# A helical minibinder against an Emticicia DUF4783 protein

## The starting design

The target is a DUF4783 domain-containing protein from Emticicia, possibly a single domain of it, and the binder is a 65-residue miniprotein. Structures and binding changes alike are computed for each variant, and none is measured.

Target sequence: MKYLMSAIVFIFLTSATRPNDDDSKRSREDNELADRIRMSFRGGNPRMLASCLNQHVELVIDSEKIDFQKISAQQAEQIFKSFFQKNPPLAFQYVYQGASNADLRYSVGTYRSRNKDFLVYILVRRADANKYVIDTIQFREG

Starting design: MSEEEEEEEEEEREARREEVKKEFRELSKEVNKEFESAEPNSPEYPKVLRKASKMMREWIKRRAQ

Predicted starting complex, target first:
């Protein structure tokens, strides 16, 4: 069993400690969102995953032919509930993460389940000084 | 700045965000096609990982503006 891959993801998300509190808070909030997403998948927790979303989000689940360009977080939660029931979690790991500036982030992860495996593509945007949210989340059968 | 100017700037920001989301959706489809060509245990998979990572990295760099 290879559980060490989760620790590697933390290294990429933990910025160097700085004397300036603003930079530390931004790094902390970014790390907190990434952790919350990871825990949501590992627990199959639709409410926790939905709490990471913008008020409206783009949602794709290609195996279910779901492709909504704009759906509420509340509606997305119900879709996540069905998804986790059909695909109970075995593992989630980030594969790649990146950022362009303070406002935009992406993540790609692998979601393994008892049914199907997915690549999960996540676009994250800073909503305000202290909060990052998911603008797009896509589950693509891989 | 007037209310009209604030509305125009907000509309432009919304249009930009929608464009970025569209680009990301199309890029994600292209990246996923690369993964379809190789099984995770195959010798081809590390090459797919590197190519996928490069595609995403190049896109995000263009969004650094």

The binder lays two helices across the target's strands. Helix 1 runs from Arg17, beside target Arg125, to Phe35, on target Leu119, passing over target Tyr121 on the way. Helix 2 rests on target Tyr96, Tyr106 and their neighbours. This design is the current lead at the outset, and each trial makes one edit to the lead.

## Near target Tyr96 and Leu119

Trial 1 changes leucine 49 to phenylalanine, which greatly weakens predicted affinity. Binder Leu49, in helix 2, lies against target Tyr96, whereas the variant has no reliable placement on the target. The rigid, larger ring may not fit the space that leucine fills.

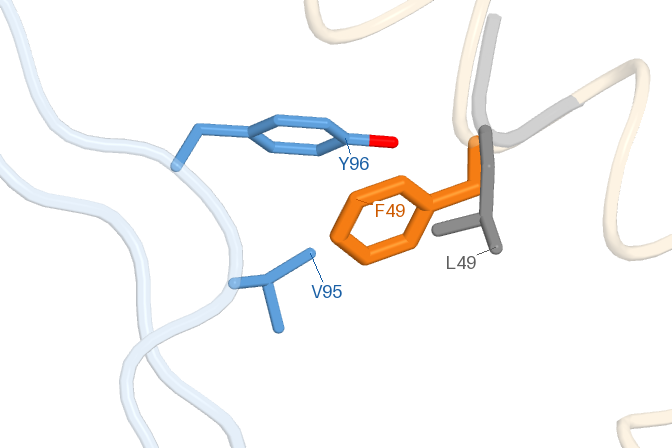
Leucine 49 to phenylalanine near target Val95 and Tyr96, with the old side chain gray, the new one orange and target residues blue. Only one of the repeated predictions is pictured each time, with dashes for its possible hydrogen bonds; the description keeps to bonds found in a majority of the models.

Trial 2, phenylalanine 35 to tryptophan, is computed to be worse than the current lead. Binder Phe35 touches target Leu119, and tryptophan keeps that contact while also reaching Val95. The contacts alone do not explain the decline.

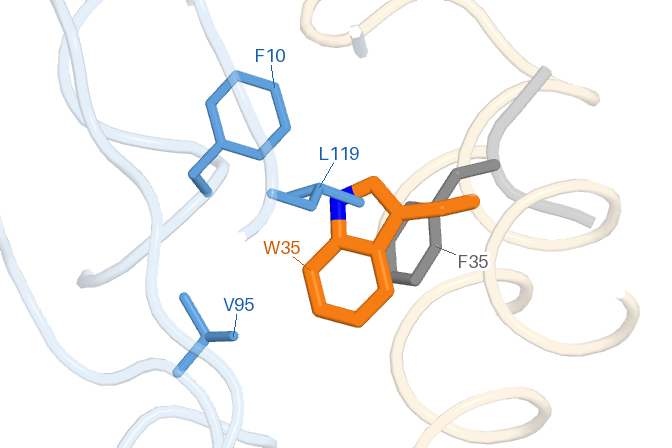
Phenylalanine 35 to tryptophan, with target Phe10, Val95 and Leu119.

## Along the target's strands

In trial 3, the predicted binding call for serine 28 to glycine is a large loss. Binder Ser28, in helix 1, sits against target Tyr121 and hydrogen bonds to Gln138, but with glycine no dependable pose emerges. Glycine lacks the hydroxyl and tends to loosen helices, and either could matter.

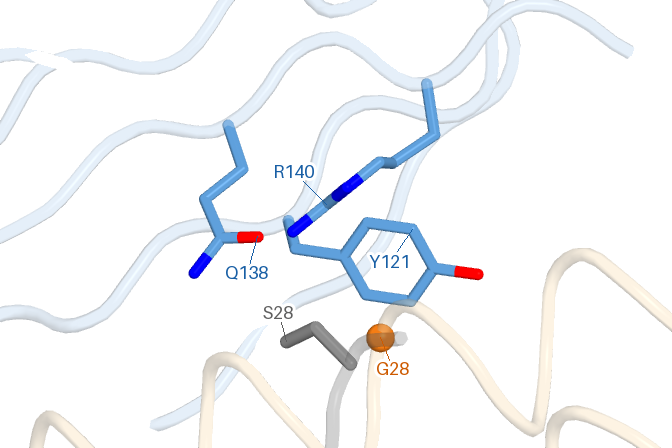
Serine 28 to glycine, with target Tyr121, Gln138 and Arg140.

Trial 4 takes serine 28 to asparagine, sharply lowering expected affinity. The binder's position is again uncertain. Asparagine can hydrogen bond, so polarity alone seems insufficient: the space by target Tyr121 and Gln138 probably suits serine's short reach.

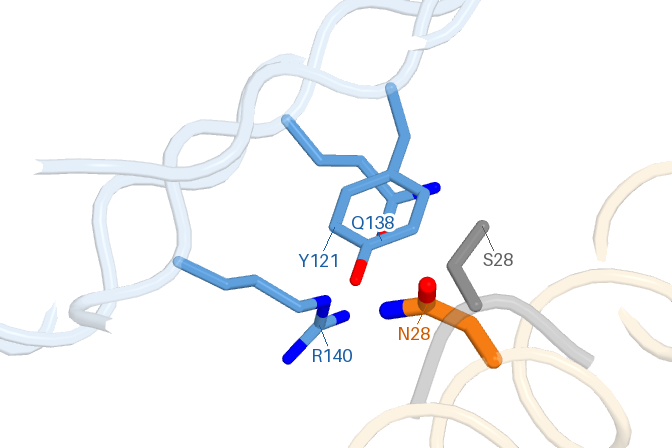
Serine 28 to asparagine, with target Tyr121, Gln138 and Arg140.

Trial 5, phenylalanine 24 to tyrosine, models as far worse than the current lead. Binder Phe24 nestles among target Tyr106, Tyr121, Ile122, Leu123 and Thr136, while the variant cannot be placed with confidence. This largely nonpolar pocket may have neither room nor a partner for an added hydroxyl.

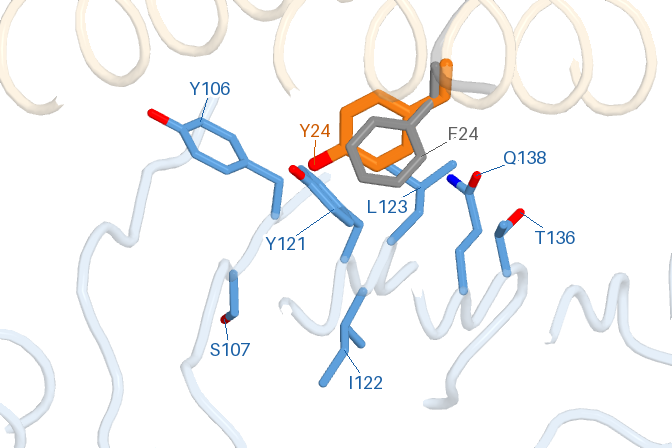
Phenylalanine 24 to tyrosine, with target residues including Tyr106, Tyr121 and Leu123.

For trial 6, lysine 21 to histidine, the computed result is a large loss of binding. Binder Lys21, in helix 1, rests against target Asp135, and the histidine variant finds no convincing pose. A long, positive side chain plausibly suits this acidic neighbour better than a short, mostly neutral ring, although the lysine forms no salt bridge in the model.

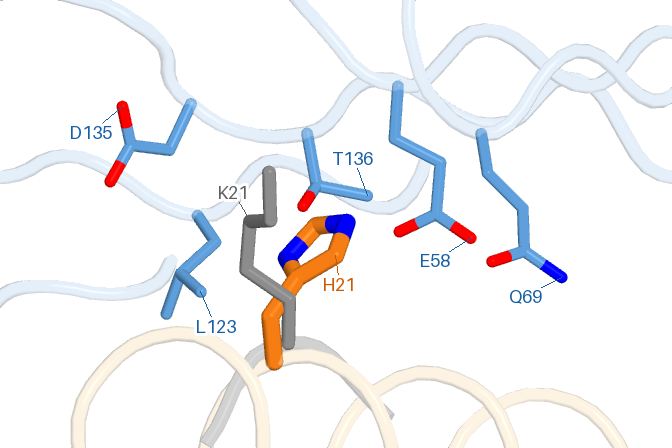
Lysine 21 to histidine, with target residues including Glu58, Asp135 and Thr136.

Trial 7 changes serine 53 to tyrosine and weakens predicted affinity. Binder Ser53, in helix 2, touches target Tyr96. The variant docks differently, with its tyrosine against target Leu104, Leu123, Arg125 and Asp135 and hydrogen bonded to Asp135 and Thr136. The ring may be too bulky for the original arrangement, and its new contacts apparently do not compensate.

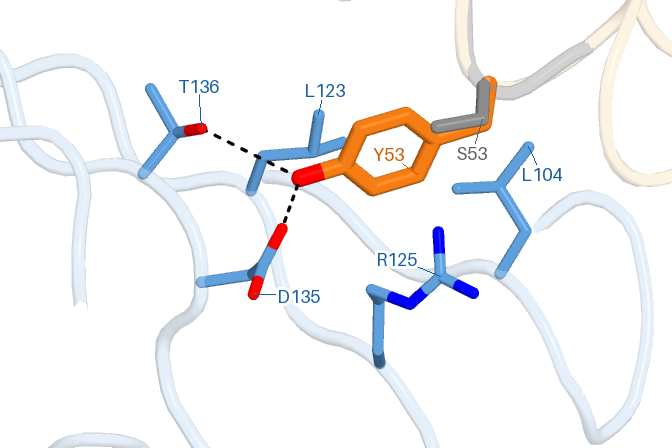
Serine 53 to tyrosine, with target Leu104, Leu123, Arg125, Asp135 and Thr136.

Trial 8, phenylalanine 24 to tryptophan, is predicted to fall far below the current lead. The fit of binder Phe24 among target Tyr106, Tyr121 and Leu123 gives way to an unresolved pose. Tyrosine and tryptophan both add size and a polar group, which suggests a pocket closely matched to a plain phenyl ring.

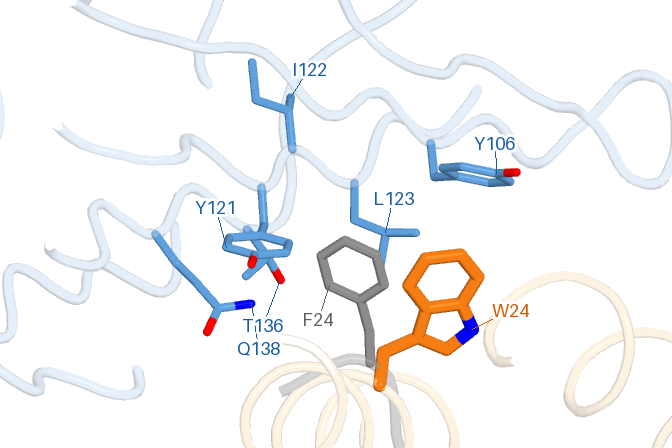
Phenylalanine 24 to tryptophan, with target residues including Tyr106, Tyr121 and Leu123.

In trial 9, the modelled call for arginine 25 to leucine is a large loss. Binder Arg25 forms a salt bridge with target Glu58. Leucine cannot pair with that charge, which may be why the variant has no trustworthy pose.

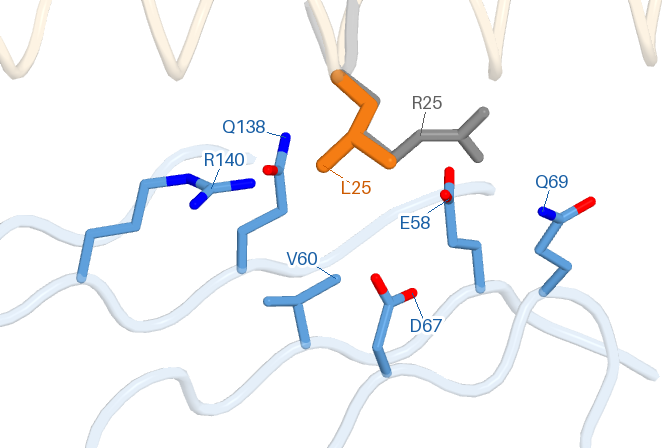
Arginine 25 to leucine, with target residues including Glu58, Gln69 and Arg140.

Trial 10 changes asparagine 32 to alanine, greatly reducing expected affinity. Binder Asn32 lies against target Tyr121 and Arg140. It hydrogen bonds to Tyr121 through both side chain and backbone, and also to the backbone of Glu141. Alanine leaves the pose uncertain, probably because a methyl group offers no hydrogen bond and little packing. The starting design is still the current lead.

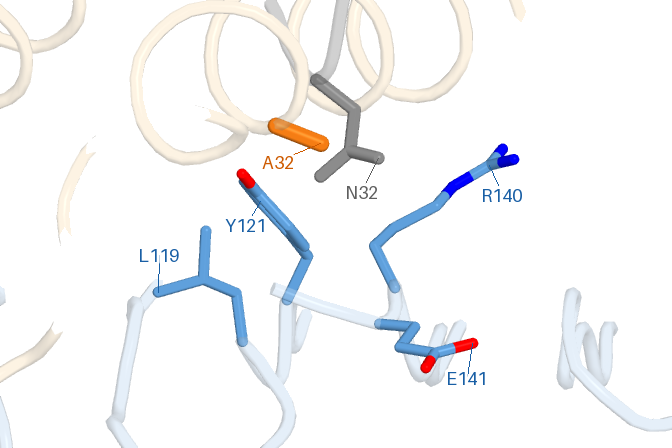
Asparagine 32 to alanine, with target Leu119, Tyr121, Arg140 and Glu141.

## Around target Tyr121

Trial 11, methionine 56 to phenylalanine, is computed to be better than the current lead. Binder Met56, in helix 2, touches only target Tyr106, whereas phenylalanine also meets Tyr96, Val108 and Tyr121. The ring likely fills this tyrosine-rich patch more completely. Binder Asn32 loses its backbone hydrogen bond to Tyr121, and binder Trp59 leaves target Leu123, but the edit is carried forward.

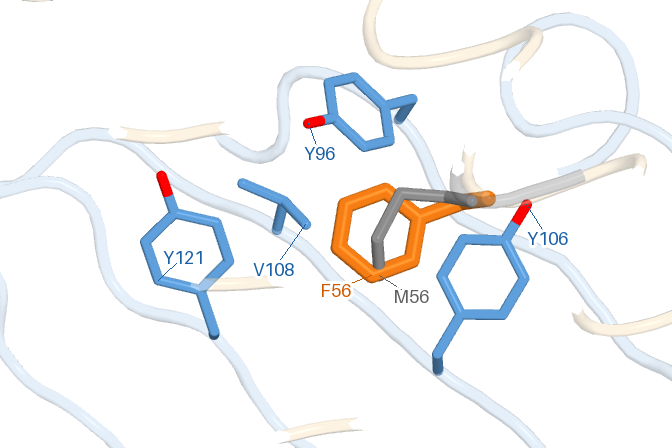
Methionine 56 to phenylalanine, with target Tyr96, Tyr106, Val108 and Tyr121.

In trial 12, the predicted call for asparagine 32 to threonine is a gain. Threonine keeps the side-chain hydrogen bond to target Tyr121 and the contact with Arg140, but gives up packing on Tyr121 and the bond to Glu141. It newly touches Leu119, and both it and binder Ser28 gain backbone hydrogen bonds to Tyr121. Unlike alanine, threonine offers a hydroxyl beside a methyl, which seems to suit this partly polar spot. The current lead now carries Phe56 and Thr32.

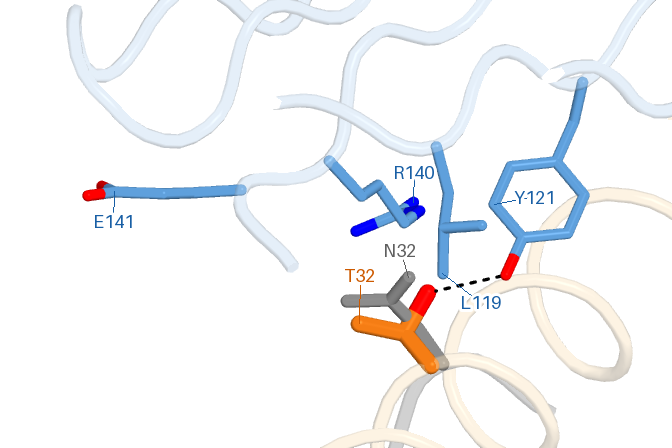
Asparagine 32 to threonine, with target Leu119, Tyr121, Arg140 and Glu141.

Trial 13 applies serine 28 to glycine to this lead, and predicted affinity drops steeply. Glycine retains the backbone hydrogen bond to target Tyr121 but loses the packing there and the bond to Gln138. Binder Phe24 gains a backbone hydrogen bond to Gln138, and binder Trp59 returns to target Leu123, yet neither appears to replace serine's side chain.

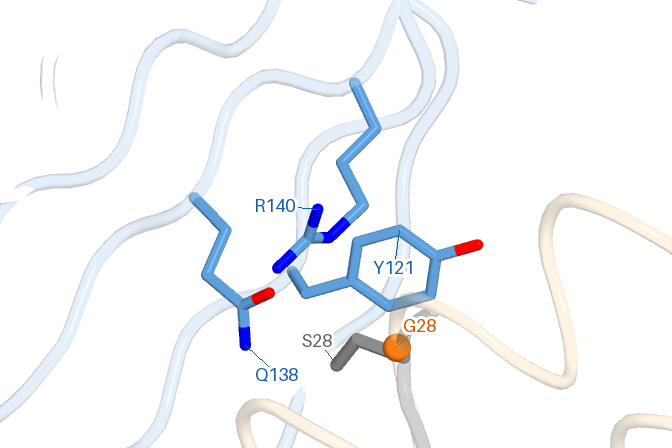
Serine 28 to glycine, with target Tyr121, Gln138 and Arg140.

## The edges of the interface

Trial 14, leucine 49 to alanine, models as worse than the current lead. Binder Leu49 now rests on target Val95 and Tyr96, while alanine only grazes Val95. Binder Ala64 also loses touch with target Ser100. Together with the phenylalanine trial, this suggests a site for a medium-sized aliphatic side chain.

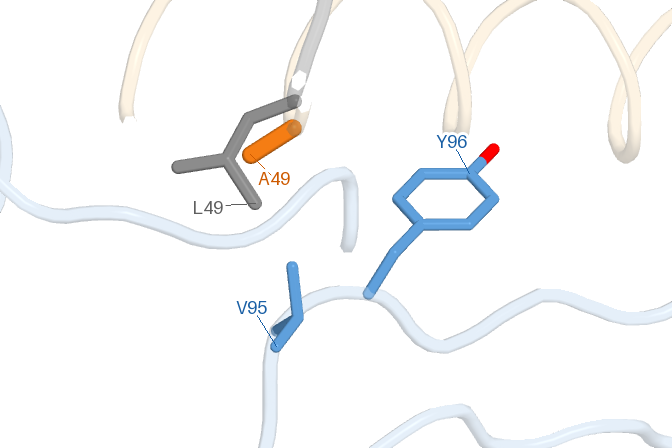
Leucine 49 to alanine, with target Val95 and Tyr96.

For trial 15, tyrosine 45 to histidine, the computed call is a large loss. Binder Tyr45, in helix 2, only brushes target Thr110, and histidine makes no consistent contact. So faint a contact does not explain the size of the effect. Tyrosine may instead support the binder's own fold.

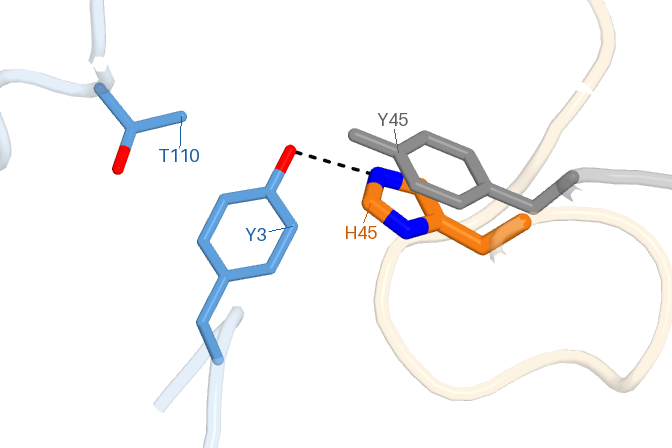
Tyrosine 45 to histidine, with target Tyr3 and Thr110.

Trial 16 changes arginine 17 to histidine, lowering expected affinity. Binder Arg17 lies against target Arg125 despite their like charges. Histidine keeps the contact, eases the apparent repulsion and adds a hydrogen bond, so the contacts do not account for this result.

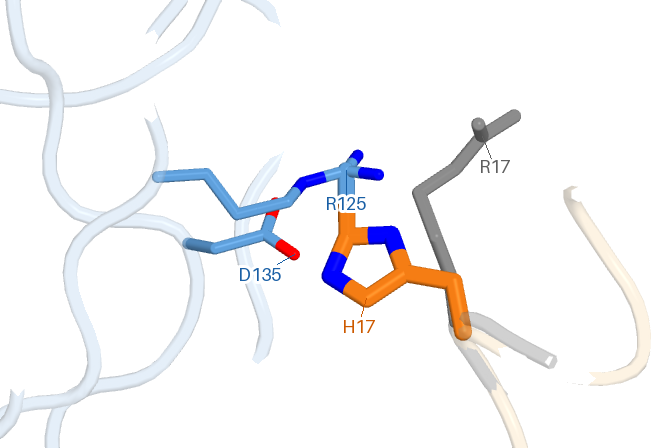
Arginine 17 to histidine, with target Arg125 and Asp135.

## The resulting complex

The best design is the lead from trial 12, combining methionine 56 to phenylalanine with asparagine 32 to threonine. It is predicted to bind far better than the start, with a confidently modelled interface.

Final design: MSEEEEEEEEEEREARREEVKKEFRELSKEVTKEFESAEPNSPEYPKVLRKASKMFREWIKRRAQ

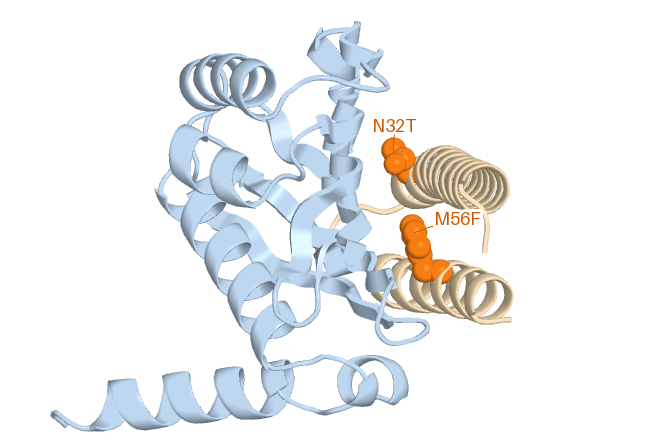
The whole final complex, with the target pale blue, the binder pale orange and the changed side chains, Thr32 and Phe56, as orange spheres.

## What the target wants

The predictions favor a nonpolar core with phenylalanine at binder positions 24 and 56, both touching target Tyr106 and Tyr121. Around it, they favor binder Leu49 on target Val95 and Tyr96, Phe35 on target Leu119, and a small residue, Ser53, against target Tyr96.

On the polar side, they favor short hydroxyl side chains: binder Ser28 bonding to target Gln138, and Thr32 to target Tyr121. Binder Arg25 supplies the positive partner for target Glu58. Binder Arg17, Lys21 and Tyr45 each fare better than histidine, for less clear reasons.

The predictions disfavor larger side chains at binder positions 24, 28, 35, 49 and 53, trimming 28, 32 or 49 to glycine or alanine, and removing the charge at 25. Added bulk helps only at position 56, and extra contacts alone do not ensure better predicted binding.